Minibinder design against a DUF4252 domain-containing protein

The site on this DUF4252 domain-containing protein from Cytophagales mixes aromatic and aliphatic side chains with charged groups and glycine-containing loops. A binder has to cover the nonpolar surface while leaving each nearby charge either a partner or access to water. All structures and binding effects described here come from computation, not from experiment.

The target sequence is MKKITYILLISLLSTSLVLAQDKAKTPIDLLKKIHKYASKKEYDKLKPYLYQGVVTNGPTKEITGKTMAEIIIKGMKEGNMGSDFSFNADALQTIIDKHGDRLIPIPEKLRSRLFGENSSTFSQFKDLKQIADNTPNDVYIFEYGGVRMLMAKMNKGFRLVFWEGLKYFGKKENGNSTEPSKGGGK

The starting 68-residue minibinder is SWEYFFVMAKTSLGLALALADTPEQKKFYKKKFSSKEFQKRLEKVLEKSGSKQAKKLYKEIQDFIKSN

This is the structural model for those sequences.
Amino acid sequence: MKKITYILLISLLSTSLVLAQDKAKTPIDLLKKIHKYASKKEYDKLKPYLYQGVVTNGPTKEITGKTMAEIIIKGMKEGNMGSDFSFNADALQTIIDKHGDRLIPIPEKLRSRLFGENSSTFSQFKDLKQIADNTPNDVYIFEYGGVRMLMAKMNKGFRLVFWEGLKYFGKKENGNSTEPSKGGGK
Amino acid sequence: SWEYFFVMAKTSLGLALALADTPEQKKFYKKKFSSKEFQKRLEKVLEKSGSKQAKKLYKEIQDFIKSN
């Protein structure tokens, strides 16, 4: 009886600890979670905040069958990711503090290009297409300062699908917007 | 990791094809893909993997640069 009681209590505590892992309720919440764990180099804790879609067209069997989350976490742990796709804590913090209003639902024109049957990259991710088609306000884009990020609201909260360009944040030749007003102050 | 770069570069190309509507957006992606670092990493993918997927990505990136 006492041993069974301890097992139940330990299981409940473990379940509560797992359930207390905060899901990202908003796009900004998502960025805050990613910033927190990536800045502390706690990369395995990013898993609940990254897209879990399976890569079906990888260049090796070590990548094909892996999730986007697993690939990104491995890349961050290894540290040699290249400038285009590297994490940058200061850039992400500035986006969180100053540019949250630029996290918007993906406009319809862009949704059909990104998730349509003719998309070479995202067509493998049928769950993203289903979200984009059925609950379009649940797919988000950030596009500012040379940074591109995609997010989707999923059953367990917002997940980052993709990011690029954090290293370039604030550079003049970023393709669709002026430099952030405080880019030079970093 | 060259495998990480492959997946991310392929995804970045998908964004470029979907998002680059203006000359400024096309210039951004063209400059990114044309950079020495990006090209060196893309060539490393091809060197490390002679797969159809790696060859296709390489060709598609070069075609994007040429067309824009």

The binder's first helix makes most of the contacts, running from target P59 past F85 and F162 to R113. Its second helix meets target R148 and E164, and its third lies by the loop from N80 to F85. Each variant makes one substitution in the working design, the best so far, and is compared with it.

S51I, in a binder loop, lowers predicted affinity sharply. The serine only grazes target P59, and the isoleucine finds no lasting partner. The binder shifts, and its K32 loses a salt bridge to target E164. A branched, nonpolar residue may suit this loop poorly, but the local contacts do not explain so large a fall.

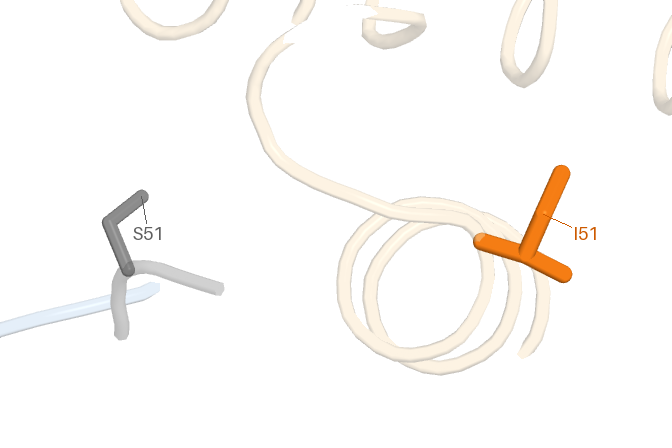
S51I is shown with the old binder laid onto the new pose, the old side chain gray and the new one orange, while target residues, blue in other close-ups, are too distant to be drawn. Only one of the repeated predictions is pictured each time, with dashes for its possible hydrogen bonds; the text counts only contacts that most of the models share.

With A18S, late in the first helix, predicted affinity falls. Serine keeps the backbone hydrogen bond to target R113 and the contact with L114, but no longer nestles against R113 as alanine does, and the binder moves. A hydroxyl is probably less welcome than a plain methyl against these carbon-rich side chains.

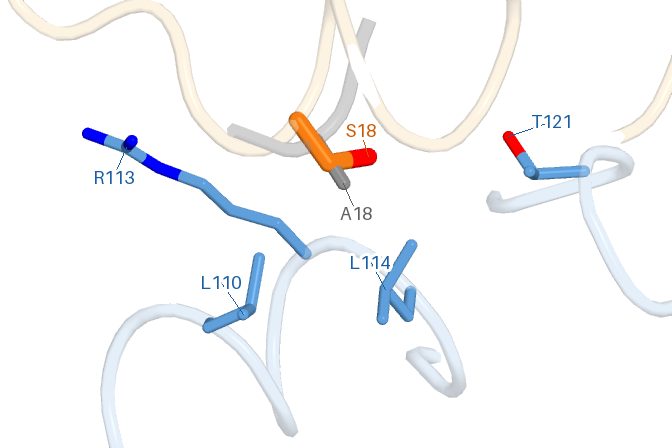
A18S is shown with target L110, R113, L114 and T121.

F5V, early in the same helix, reduces predicted affinity. Phenylalanine rests against target F85, whereas valine makes no consistent contact. The shorter side chain seems unable to reach the target's ring.

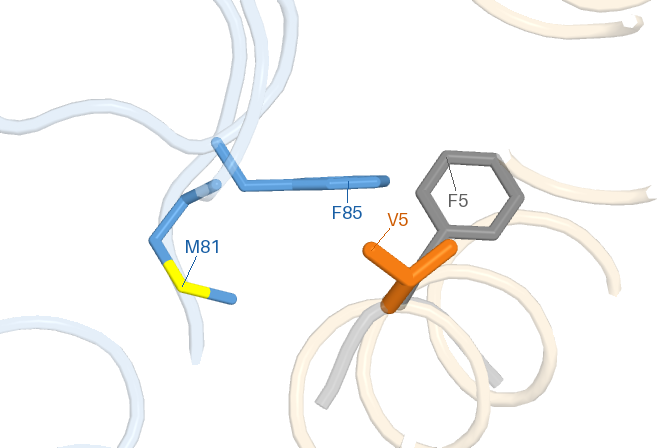
F5V is shown beside target M81 and F85.

L15M, in the first helix, brings a fall in predicted affinity. Leucine touches target L150 and F162; methionine keeps F162 but trades L150 for L114 and F122. The binder repositions, and its L19 leaves target I141. Both residues are hydrophobic, so leucine's compact, branched shape may be what matters.

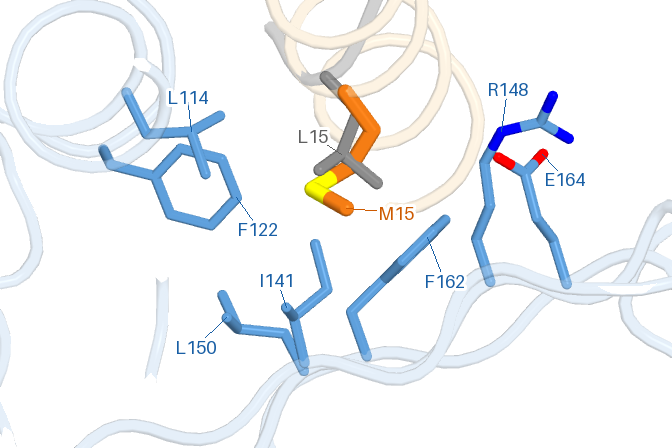
L15M is shown among target residues including L114, F122, L150 and F162.

For K10R, midway along the first helix, predicted affinity drops. Lysine contributes a backbone hydrogen bond to target T121, while arginine hydrogen-bonds to S120 and T121 and lies against N57. However, the binder shifts, separating its W2, E3 and F6 from target T60, I63 and P59, respectively. Those losses may outweigh the local gains.

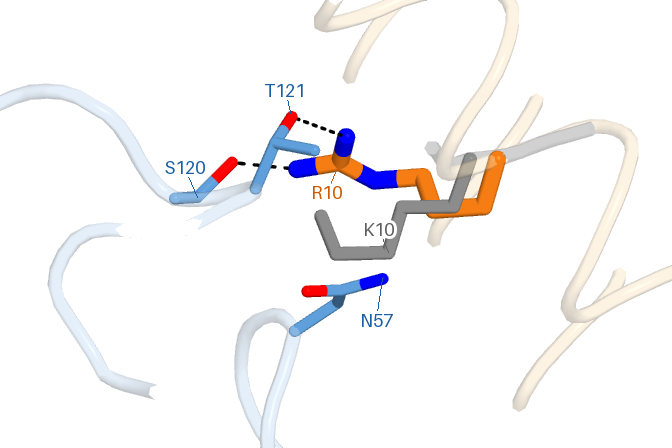
K10R is shown with target N57, S120 and T121.

K31Q removes a charge from the second helix, and predicted affinity falls. Neither side chain holds a contact with the target. The binder settles differently, again loosening its hold on target P59, T60 and I63, though nothing at the substituted position explains why.

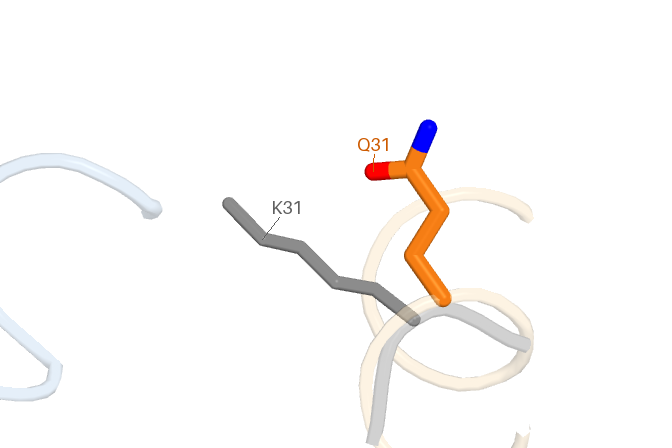
K31Q is shown with the old binder laid onto the new pose and no target residue near enough to draw.

L15N puts a polar amide in the first helix, and predicted affinity falls steeply. Asparagine gives up leucine's contacts with target L150 and F162 and sits by L114, F122 and R148, with no hydrogen bond to the target. The likely cost is an amide drawn out of water into largely nonpolar surroundings, which would also explain why it fares worse than methionine.

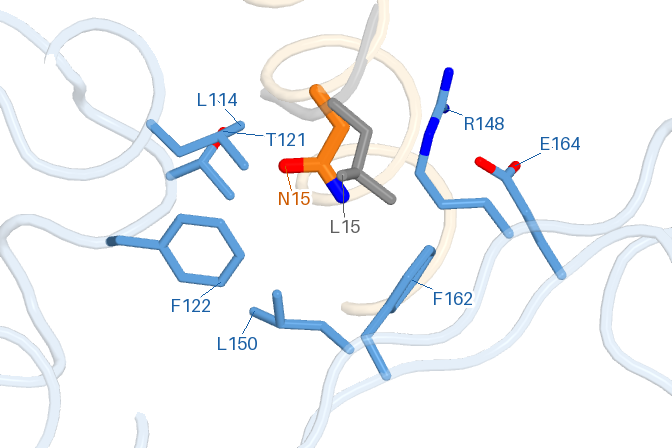
L15N is shown among target residues including L114, F122, R148, L150 and F162.

After E37S, in the third helix, predicted affinity is lower. Glutamate lies along target G82 and S83 and hydrogen-bonds to both the backbone and the side chain of S83. Serine keeps none of this, presumably because it is too short to span the gap.

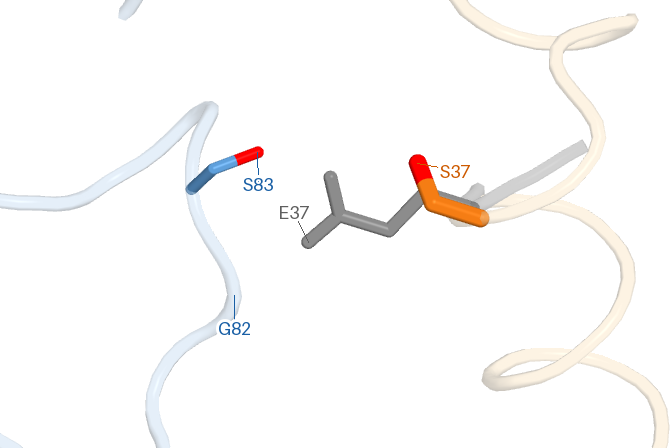
E37S is shown beside target G82 and S83.

K10F, which places an aromatic ring in the first helix, lowers predicted affinity. The backbone hydrogen bond to target T121 disappears, and phenylalanine merely brushes that residue. The ring apparently finds little to cover on this polar stretch of the target.

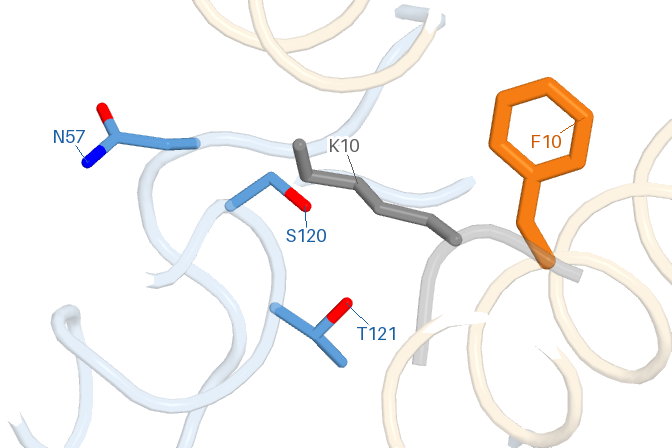
K10F is shown with target N57, S120 and T121.

With K10Y at the same position, predicted affinity declines. Tyrosine reaches target G58 and T121 but lacks lysine's backbone hydrogen bond, and the start of the helix loses the same contacts as it does with arginine. Arginine, phenylalanine and tyrosine all trail lysine, which suggests that extra bulk is unhelpful here whether or not the charge is kept.

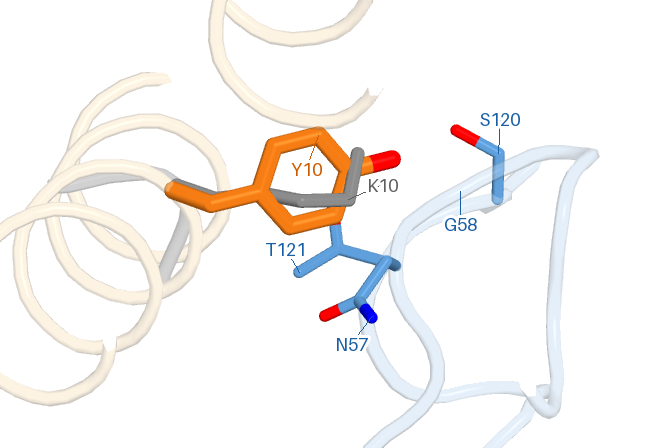
K10Y is shown with target N57, G58, S120 and T121.

F38Q, in the third helix, leaves predicted affinity about the same. A nonpolar contact with target F85 gives way to a hydrogen bond with D84, and binder M8 picks up target I72 and M81. The gains and the loss appear to balance. The substitution is not kept, so the starting sequence remains the working design.

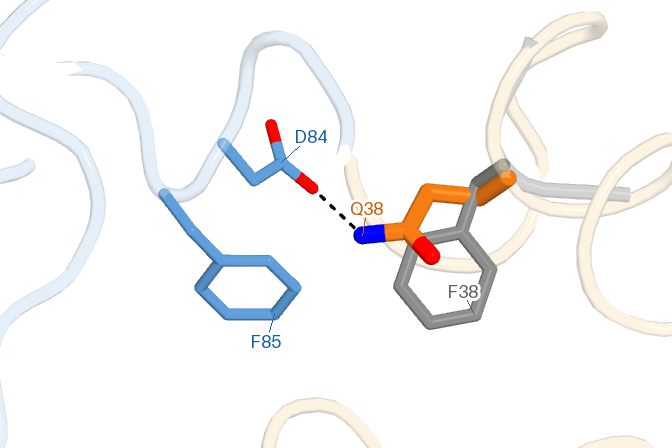
F38Q is shown beside target D84 and F85.

Y4D, near the start of the first helix, raises predicted affinity. Tyrosine lies across target I71, I72, G75 and M81. Aspartate still touches I71 and M81 and adds a salt bridge to K66. Nearby, binder M8 gains target I71 and M81, although binder V7 loses M68. The charge pair, perhaps helped by M8 settling in beside a smaller neighbor, seems worth more than the ring's broader coverage. Y4D joins the working design.

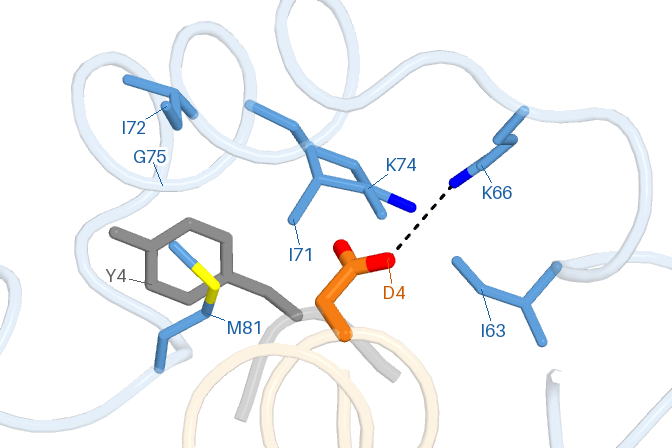
Y4D is shown among target residues including K66, I71, I72, G75 and M81.

With K32Y, in the second helix, predicted affinity is essentially unchanged. In the working design, lysine forms a salt bridge with target E164 and touches Y168, but sits near the positive charge of R148. Tyrosine hydrogen-bonds to E164 and contacts D84 and Y168. Relief of the repulsion may offset the lost salt bridge, and the lysine stays.

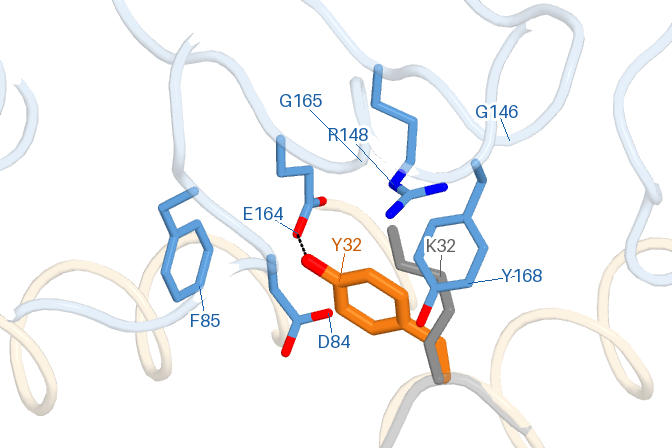
K32Y is shown among target residues including D84, R148, E164 and Y168.

T11L, in the middle of the first helix, brings a rise in predicted affinity. Leucine retains threonine's contacts with target T121, F122 and F162 and extends to M68. It probably fills this mostly hydrophobic space more fully, while removing a hydroxyl from beside the aromatic rings. T11L is carried forward with Y4D.

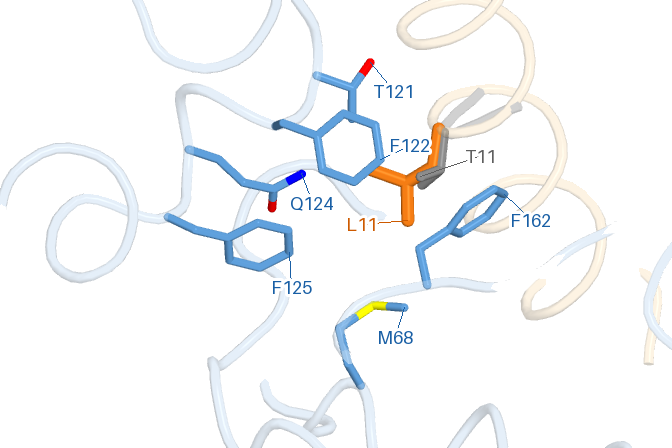
T11L is shown among target residues including M68, T121, F122 and F162.

S12P, one position along, sends predicted affinity down sharply. Serine sits against target F85 and hydrogen-bonds to E164. With proline the binder cannot be placed reliably, so there are no new contacts to compare. Proline lacks both the hydroxyl and the backbone NH that a helix needs, and it plausibly distorts the main binding helix.

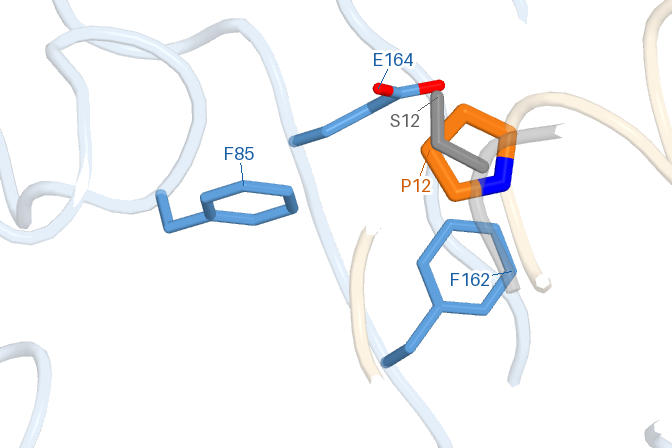
S12P is shown with target F85, F162 and E164.

L15F enlarges a side chain on the first helix, and predicted affinity falls. Leucine now touches target L114, R148 and F162. Phenylalanine keeps these and adds F122, L150 and E164, while binder S1 loses a backbone hydrogen bond to target N80. The extra neighbors may reflect crowding more than fit, consistent with a space that suits leucine better than methionine or asparagine too. The leucine stays.

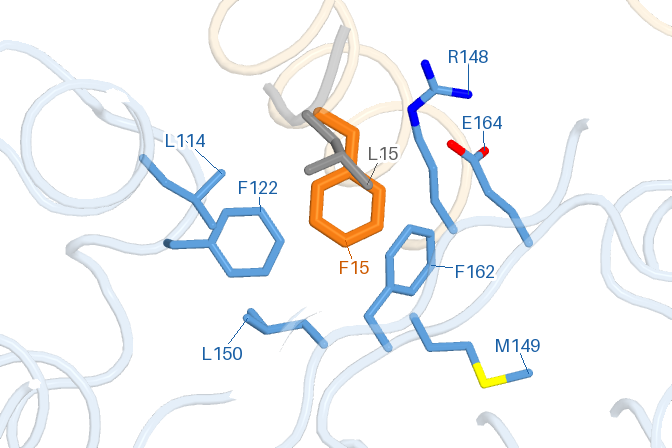
L15F is shown among target residues including L114, F122, R148, L150, F162 and E164.

The best design overall carries Y4D and T11L. Its predicted affinity is far above that of the starting design, and its interface is modelled with confidence.

Its sequence is SWEDFFVMAKLSLGLALALADTPEQKKFYKKKFSSKEFQKRLEKVLEKSGSKQAKKLYKEIQDFIKSN

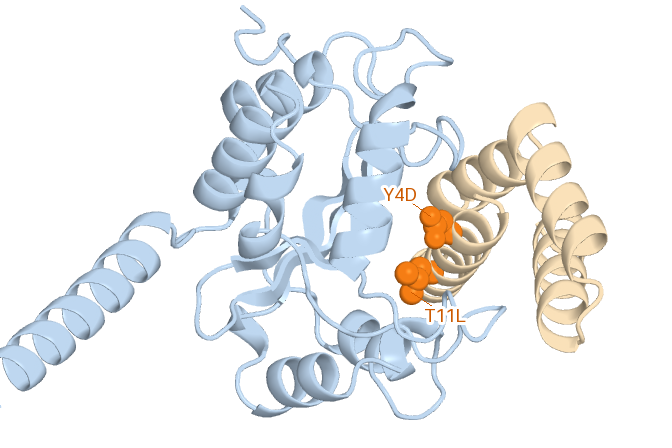
The whole final complex is shown with the target pale blue, the binder pale orange and the side chains changed by Y4D and T11L as orange spheres.

The predictions favor a binder whose first helix lays well-fitted nonpolar side chains against the target. Leucine is preferred to threonine at binder position 11, facing target M68, F122 and F162, and to every alternative tried at position 15, facing L114 and F162. Position 5 favors phenylalanine's reach toward target F85, and position 18 favors alanine beside R113 and L114. Binder W2, M8 and L19 also contribute nonpolar contacts, though no variant tests them.

Around this core, the predictions favor polar groups that reach a partner: aspartate at binder position 4 for target K66, glutamate at 37 for S83, and serine at 12 for E164, although serine is compared only with proline. Lysine is the best of the residues tried at position 10, while position 32 tolerates tyrosine and position 38 glutamine. The changes most strongly disfavored are proline within the first helix, a polar amide at position 15 and isoleucine at loop position 51. Along with K31Q, that loop result cautions against treating positions with little target contact as free to change. Extra bulk at positions 10 and 15 is also best avoided, since predicted affinity falls there even when the larger side chain touches more of the target.